Scientist: The target is a putative transcriptional repressor from Novosphingobium.

Target sequence: MADLAKEAEVSVGAIYRVFPSKQDIIRAIIEADTARLLVELTSDVCRIRKGEATIGAVLEDMIVRSSVEKDSALIHEVLAEGHRNPEVAEAIRAINLQYRAIFREMALVANPDLHEPELDGAEELLLACLFSSGHRELTSCRLSARESARLVTGLILRGLGSEA

Starting minibinder: SAEDERDLTPEEIAEDLELFNKLGAALLRRYDSAGNIEERIKEFVKEFKALVDDYLAANGGKLTLATMRELFATHAASMLRQ

Here is the predicted structure of the unmutated complex.
Amino acid sequence: MADLAKEAEVSVGAIYRVFPSKQDIIRAIIEADTARLLVELTSDVCRIRKGEATIGAVLEDMIVRSSVEKDSALIHEVLAEGHRNPEVAEAIRAINLQYRAIFREMALVANPDLHEPELDGAEELLLACLFSSGHRELTSCRLSARESARLVTGLILRGLGSEA
Amino acid sequence: SAEDERDLTPEEIAEDLELFNKLGAALLRRYDSAGNIEERIKEFVKEFKALVDDYLAANGGKLTLATMRELFATHAASMLRQ
């Protein structure tokens, strides 16, 4: 964080005026990105319940969008910091709780008969898929983003017990 | 805080805009992978000013530091996603 202040050529006191800490700058950026995605996913769940979209189409689009928009180096630096800084780790966990809540809703839309512990496993599966899509380009991938998302979605739905 | 939720003066807005733009430039230099970084920074500065100006116009000339942070964070997230 001192690196950011030095690179911006501003005093630590000036930065403190607009953000109380380096962590607050990074948290604000990550929370803004999270809020955008959560609004979109919440809207998608509503559309599914109204019969205006399918869970398969929503999951496919989510995965494509995450692959195309890619993680920034900032996101991965934050994750690395989380391994050695308890306050950063807690912030990351709080963000993931918000994702898990929506993924629980999506899993129940896909299969209303899910219950613990399988429902918790579904949350982790969807979270893992979202996380991995952010750096898909580094995986030596052979399929287009859309083709991959379609196939992965099929595996997700079969795994959740949502047979077509 | 209460201090973050008071209306900024025009002078404070100008000062804070400059500071946020320096932070935005630093974030782009550190985390952005584009080969045209100086053009990207100019774009950041121009677009962030437009966001602040648009907000002021829509809100009767009123802007808090809390809101300015939100505008900055949203814009920075968008720029870094590319």
């Amino acid at each position: 964080m001192a690196d950011l202040a030095k690179e911006a050529e501003v005093s630590v006191g000036a930065i403190y005026r607009v953000f109380p800490s380096k962590q607050d700058i990074i948290r604000a950026i990550i929370e803004a990105d999270t809020a955008r995605l959560l609004v979109e996913l919440t809207s998608d769940v509503c559309r599914i319940r109204k019969g205006e979209a399918t869970i398969g189409a929503v999951l496919e689009d989510m995965i494509v969008r995450s692959s195309v928009e890619k993680d920034s180096a900032l996101i991965h630096e934050v994750l690395a910091e989380g391994h050695r800084n308890p306050e950063v780790a807690e912030a990351i966990r709080a963000i993931n709780l918000q994702y898990r809540a929506i993924f629980r809703e999506m899993a129940l839309v896909a299969n209303p008969d899910l219950h613990e512990p399988e429902l918790d496993g579904a949350e982790e599966l969807l979270l893992a898929c979202l996380f991995s899509s952010g750096h898909r380009e580094l995986t030596s991938c052979r399929l287009s983003a859309r083709e991959s998302a379609r196939l992965v979605t099929g595996l997700i739905l079969r795994g959740l017990g949502s047979e077509a | 805080s209460a201090e973050d939720e008071r209306d900024l003066t025009p002078e404070e807005i100008a000062e804070d805009l400059e500071l946020f733009n320096k932070l935005g430039a630093a974030l782009l230099r550190r985390y952005d992978s584009a080969g045209n970084i100086e053009e990207r920074i100019k774009e950041f500065v121009k677009e962030f000013k437009a966001l602040v100006d648009d907000y002021l116009a829509a809100n009767g000339g009123k802007l808090t530091l809390a809101t300015m942070r939100e505008l900055f964070a949203t814009h920075a997230a968008s720029m870094l996603r590319q």

All structures and binding effects here are predicted, not measured.

How would binding shift with asparagine 21 to serine, at a site in the binder's first helix with no steady target contact?

Colleague: It would probably strengthen. Ser21 makes no steady contact either, so the contacts don't explain the gain. This variant becomes the reference.

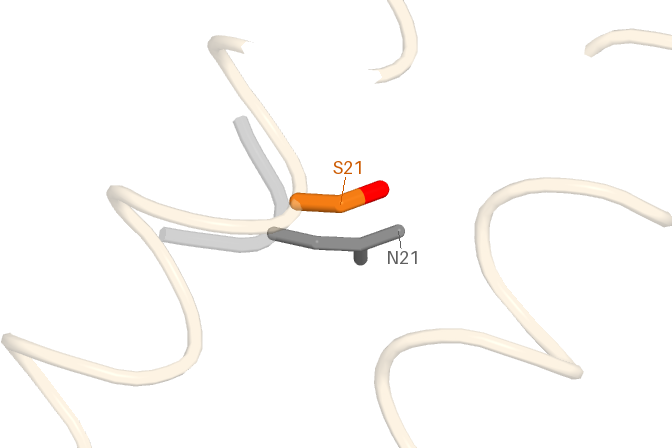
Asparagine 21 to serine, old side chain gray and new orange; target residues, blue in close-ups, are too distant to appear. Dashes in these pictures mark polar contacts in a single prediction; the description keeps to bonds found in a majority of the models.

Scientist: Would glycine 35 to serine, in a loop, plus leucine 51 to tyrosine, in the second helix, bind less well than the reference? Neither residue holds a target contact.

Colleague: No, it is predicted to bind better, and both replacements stay. Neither new residue engages the target, though the binder's Arg81 gains a hydrogen bond to the backbone of target Lys70. Any effect is presumably indirect.

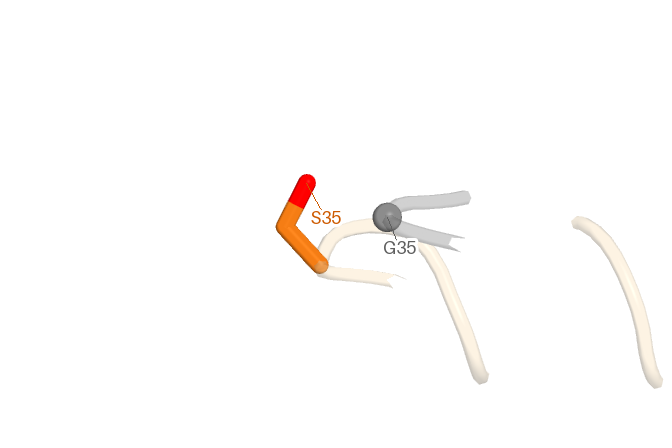
Glycine 35 to serine, with no target residue near enough to draw.

Scientist: In the first helix, Asp16 forms a salt bridge with target Arg17, while Tyr31 rests against target Ala73, Leu74 and Glu77, hydrogen-bonding to the last. Will aspartate 16 to serine with tyrosine 31 to leucine engage the target more strongly?

Colleague: No, far less strongly, by prediction. Ser16 loses the bridge, and Leu31, lacking the ring and hydroxyl, reaches only Leu74. Either loss could be responsible.

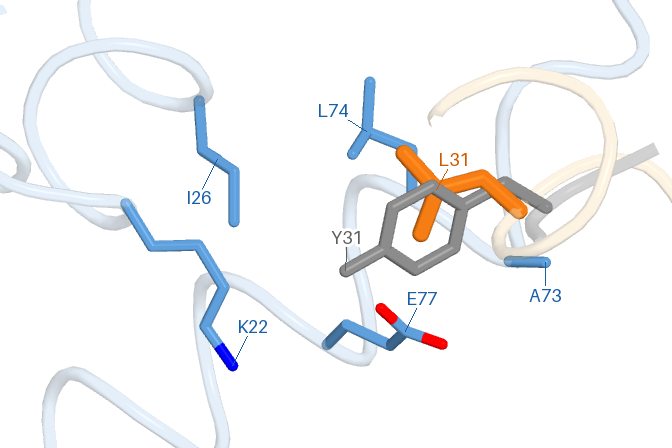
Tyrosine 31 to leucine, with target Ala73, Leu74 and Glu77.

Scientist: In the binder's third helix, Ala73 lies against target Ala28 and Ile29, and Ala77 against target Ala32 and Asp33. Characterise alanine 73 to threonine with alanine 77 to leucine.

Colleague: Very unfavourable: predicted binding suffers, and no reliable bound arrangement emerges. Larger side chains may keep the helix from seating closely, but neither can be singled out.

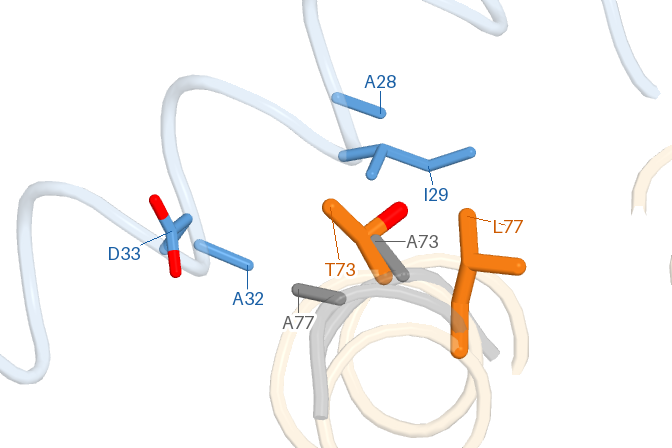
Alanine 73 to threonine and alanine 77 to leucine, overlaid on the reference pose beside target Ala28, Ile29, Ala32 and Asp33.

Scientist: How would binding shift with arginine 69 to tyrosine and alanine 73 to tyrosine? Arg69, on that same helix, hydrogen-bonds to the backbone of target Val18 and leans on target Phe19.

Colleague: It would likely weaken greatly. Again the binder's placement is uncertain, so new contacts can't be read. Crowding by the rings and loss of the hydrogen bond are both plausible causes.

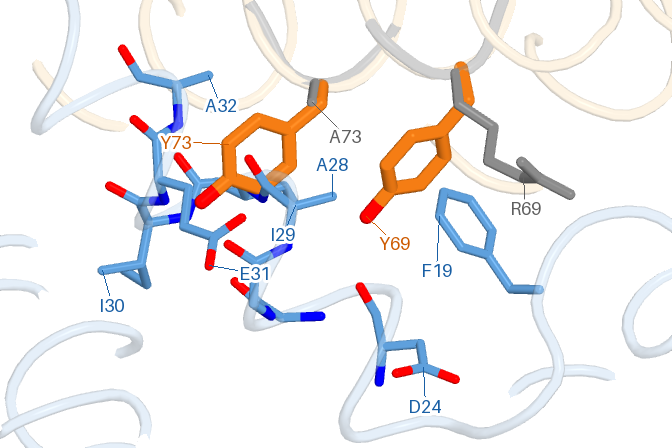
Arginine 69 and alanine 73 to tyrosine, overlaid on the reference pose near target Phe19, Ala28 and Ile29.

Scientist: The binder's Arg30 now pairs with target Glu7 but sits near the like-charged target Lys22; its Ala76 touches target Ile29. Would arginine 30 to glutamate with alanine 76 to methionine bind less well?

Colleague: No, it should bind better, and it becomes the reference. Glu30 forms a salt bridge with target Lys22, Met76 stays against Ile29, and the binder's Leu80 now meets target Ser72. Turning repulsion into attraction may help, as may methionine's larger nonpolar surface; their shares are unknown.

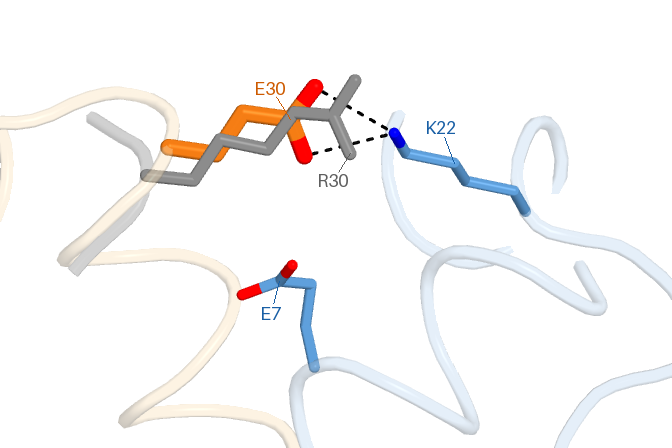
Arginine 30 to glutamate, with target Glu7 and Lys22.

Scientist: Will valine 45 to lysine, in the second helix and without steady target contact, give stronger engagement?

Colleague: No, the modelled strength is about the same. Lys45 finds no partner on the target, so we keep valine.

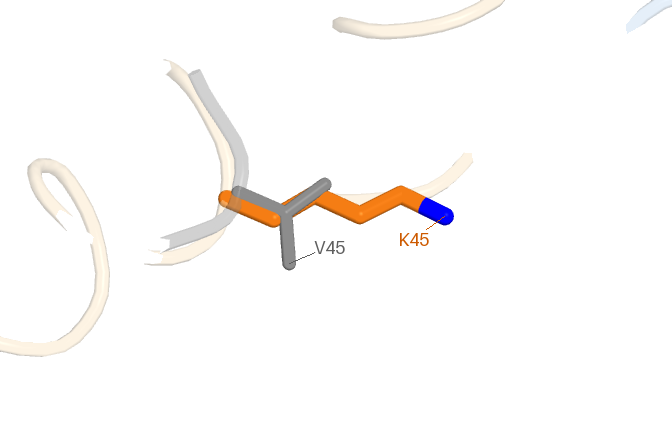
Valine 45 to lysine, with no target residue close enough to show.

Scientist: Characterise alanine 14 to glutamate. The binder's Ala14, in the first helix, has no lasting target contact.

Colleague: Neutral: predicted binding is essentially unaltered. Glu14 also stays clear, which probably explains the tolerance. The reference stands.

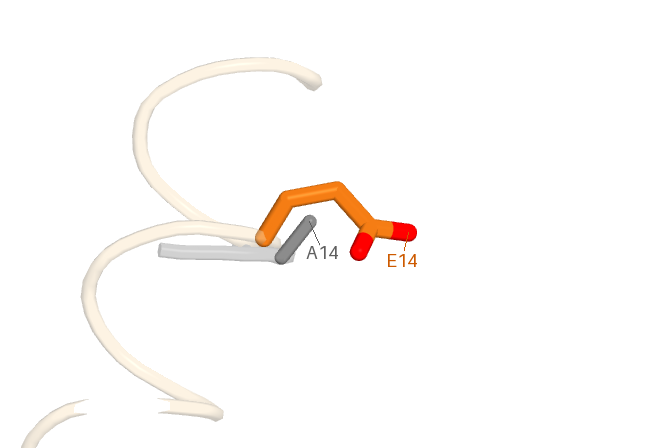
Alanine 14 to glutamate, with no target residue in drawing range.

Scientist: How would binding shift with alanine 73 to leucine alone, where the binder meets target Ala28 and Ile29?

Colleague: It would likely weaken sharply. Leu73 keeps those neighbours and adds target Phe19, but the binder's Arg81 loses its hydrogen bonds to the backbone of target Glu69 and Lys70. Every variant enlarging position 73 fares badly, suggesting that bulk here displaces the helix.

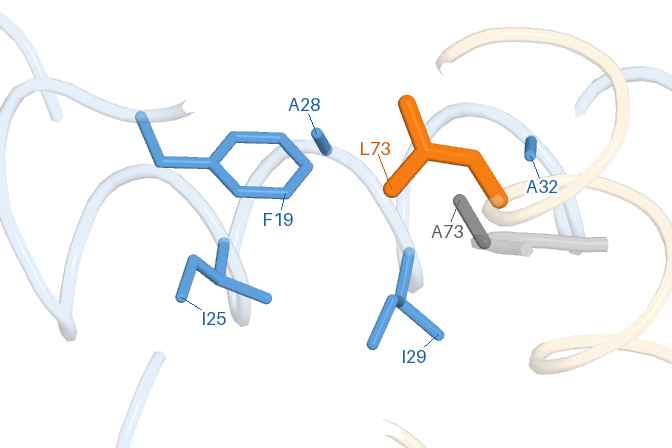
Alanine 73 to leucine, with target Phe19, Ala28 and Ile29.

Scientist: Would glutamate 30 to aspartate with arginine 69 to isoleucine bind less well? The old residues bond to target Lys22 and the target's Val18 backbone, respectively.

Colleague: Yes, less well, in the predictions. The shorter Asp30 loses the salt bridge and sits near the negative target Glu7. Ile69 still touches target Phe19, but its side chain cannot hydrogen-bond. Both replacements may contribute.

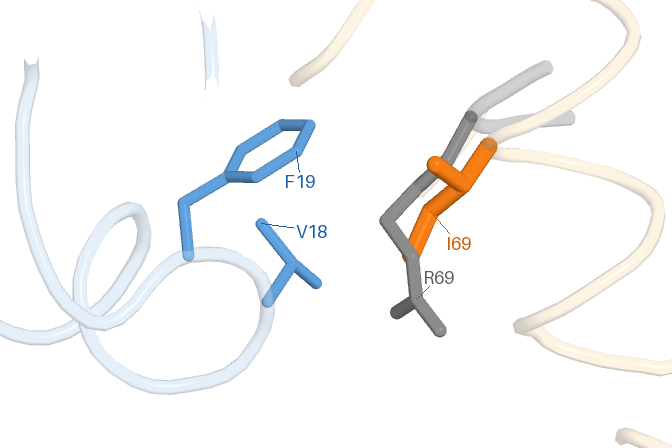
Arginine 69 to isoleucine, with target Val18 and Phe19.

Scientist: In the first helix, Phe20 covers target Val18 and Phe19, and Leu27 touches target Leu4. Will phenylalanine 20 to glutamine with leucine 27 to phenylalanine engage more strongly?

Colleague: No, far weaker binding is expected. Gln20 retains only Val18, while Phe27 adds target Lys22, Ile25, Ile26 and Ile29. Lost aromatic packing at 20 or crowding at 27 could outweigh those additions.

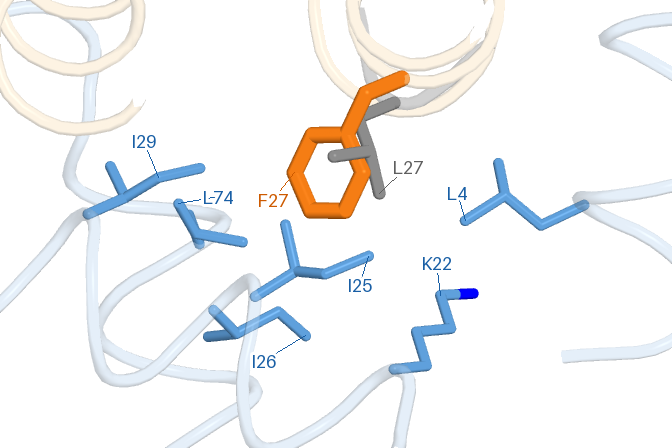
Leucine 27 to phenylalanine, with target Leu4, Lys22, Ile25, Ile26 and Ile29.

Scientist: Characterise arginine 69 to tryptophan by itself, at the binder's contact with target Val18 and Phe19.

Colleague: Strongly unfavourable in the model. Trp69 lies against target Phe19 and Ala28 but loses the hydrogen bond to Val18. With the tyrosine and isoleucine variants, this suggests that nonpolar bulk is a poor substitute for arginine's long, flexible hydrogen-bond donor.

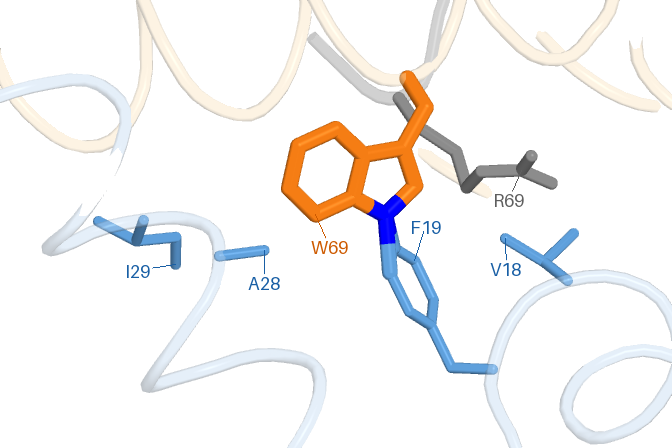
Arginine 69 to tryptophan, with target Val18, Phe19, Ala28 and Ile29.

Scientist: How would binding shift with arginine 81 to valine? Near the binder's end, Arg81 forms salt bridges with target Asp33 and Asp71 and bonds to the target's Glu69 and Lys70 backbone, though it lies near target Arg36.

Colleague: It would likely weaken. Val81 touches Asp33 and makes a backbone hydrogen bond with Lys70, but the salt bridges vanish. This acidic patch seems to reward a positive charge despite Arg36.

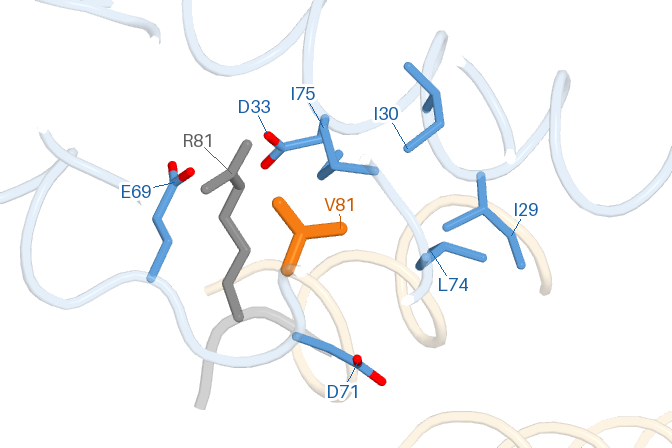
Arginine 81 to valine, with target Asp33, Glu69 and Asp71.

Scientist: The binder's Lys22 touches target Val10, and its Phe72 touches target Phe19. Would lysine 22 to leucine with phenylalanine 72 to tryptophan bind less well?

Colleague: No, about as well, as computed. Leu22 keeps Val10, and Trp72 extends from Phe19 to target Ile25 and Ile29. Broader contact brings no net gain, although the replacements might offset each other. Neither is kept.

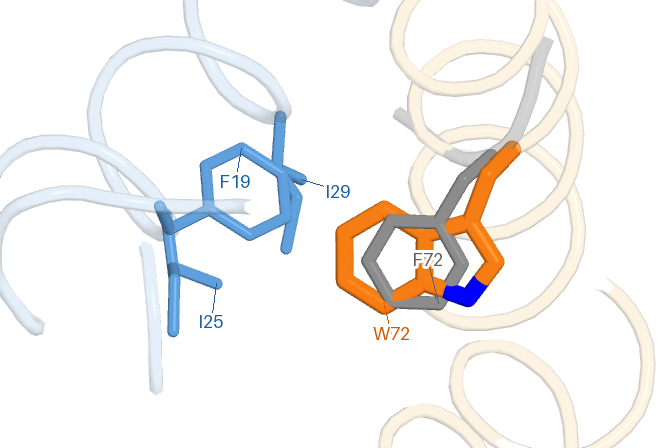
Phenylalanine 72 to tryptophan, with target Phe19, Ile25 and Ile29.

Scientist: Will aspartate 16 to asparagine, at the salt bridge to target Arg17, give stronger engagement?

Colleague: No, it is predicted to be weaker. Asn16 loses the bridge and only grazes target Val18. The shape is similar, so charge probably matters, consistent with the serine variant.

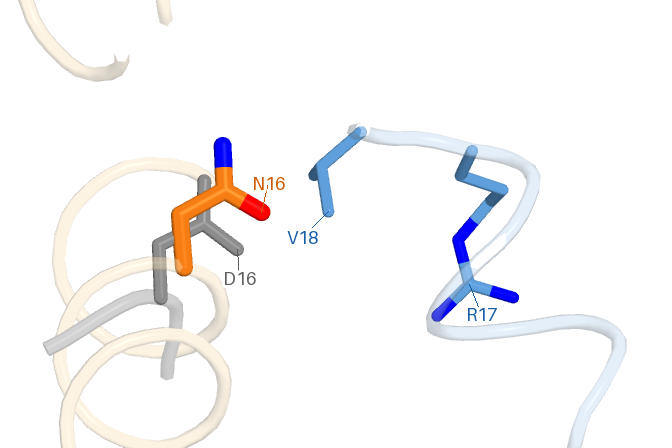
Aspartate 16 to asparagine, with target Arg17 and Val18.

Scientist: Characterise aspartate 53 to glutamate with alanine 57 to lysine, both in the second helix without steady target contacts.

Colleague: Neutral: expected binding hardly moves. The new side chains likewise leave the target alone, and the reference stays.

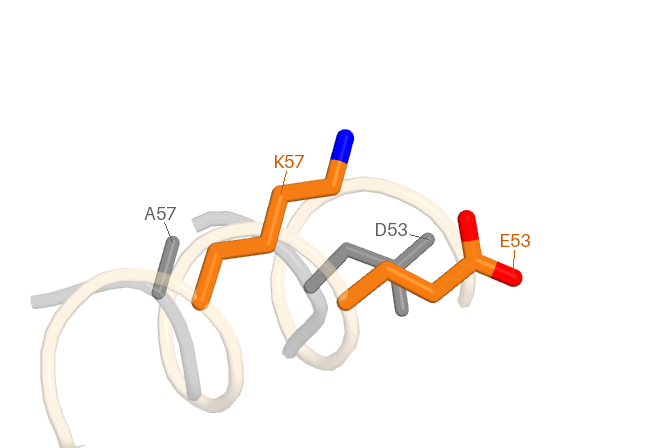
Aspartate 53 to glutamate and alanine 57 to lysine, with no target residue near enough to draw.

Scientist: Which design comes out best overall?

Colleague: The one carrying Ser21, Glu30, Ser35, Tyr51 and Met76. It is predicted to bind far better than the start, with a confidently modelled interface.

Final sequence: SAEDERDLTPEEIAEDLELFSKLGAALLREYDSASNIEERIKEFVKEFKAYVDDYLAANGGKLTLATMRELFATHMASMLRQ

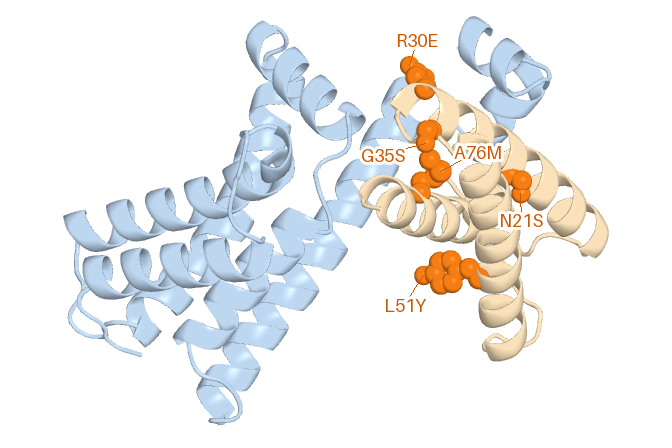
The final complex, target pale blue and binder pale orange, with side chains that differ from the start as orange spheres.

Scientist: What does this target want from a binder?

Colleague: The predictions favour nonpolar packing from the first and third helices, secured by well-placed charges. The binder's Leu19, Phe20, Leu23, Leu27, Leu65 and Phe72 cover the target's Leu4, Val10, Ile15, Val18 and Phe19, while Tyr31 lies against target Leu74 and its neighbours. Position 73 does best as alanine, and 77 may need to stay small too, whereas 76 accommodates methionine.

They also favour aspartate at 16 for target Arg17, arginine at 69 for the target's Val18 backbone, and arginine at 81 for target Asp33 and Asp71. Glutamate at 30 appears to suit target Lys22, though it is never tested alone. Avoid removing those charges, enlarging position 73, or assuming that a bigger side chain helps simply because it touches more of the target.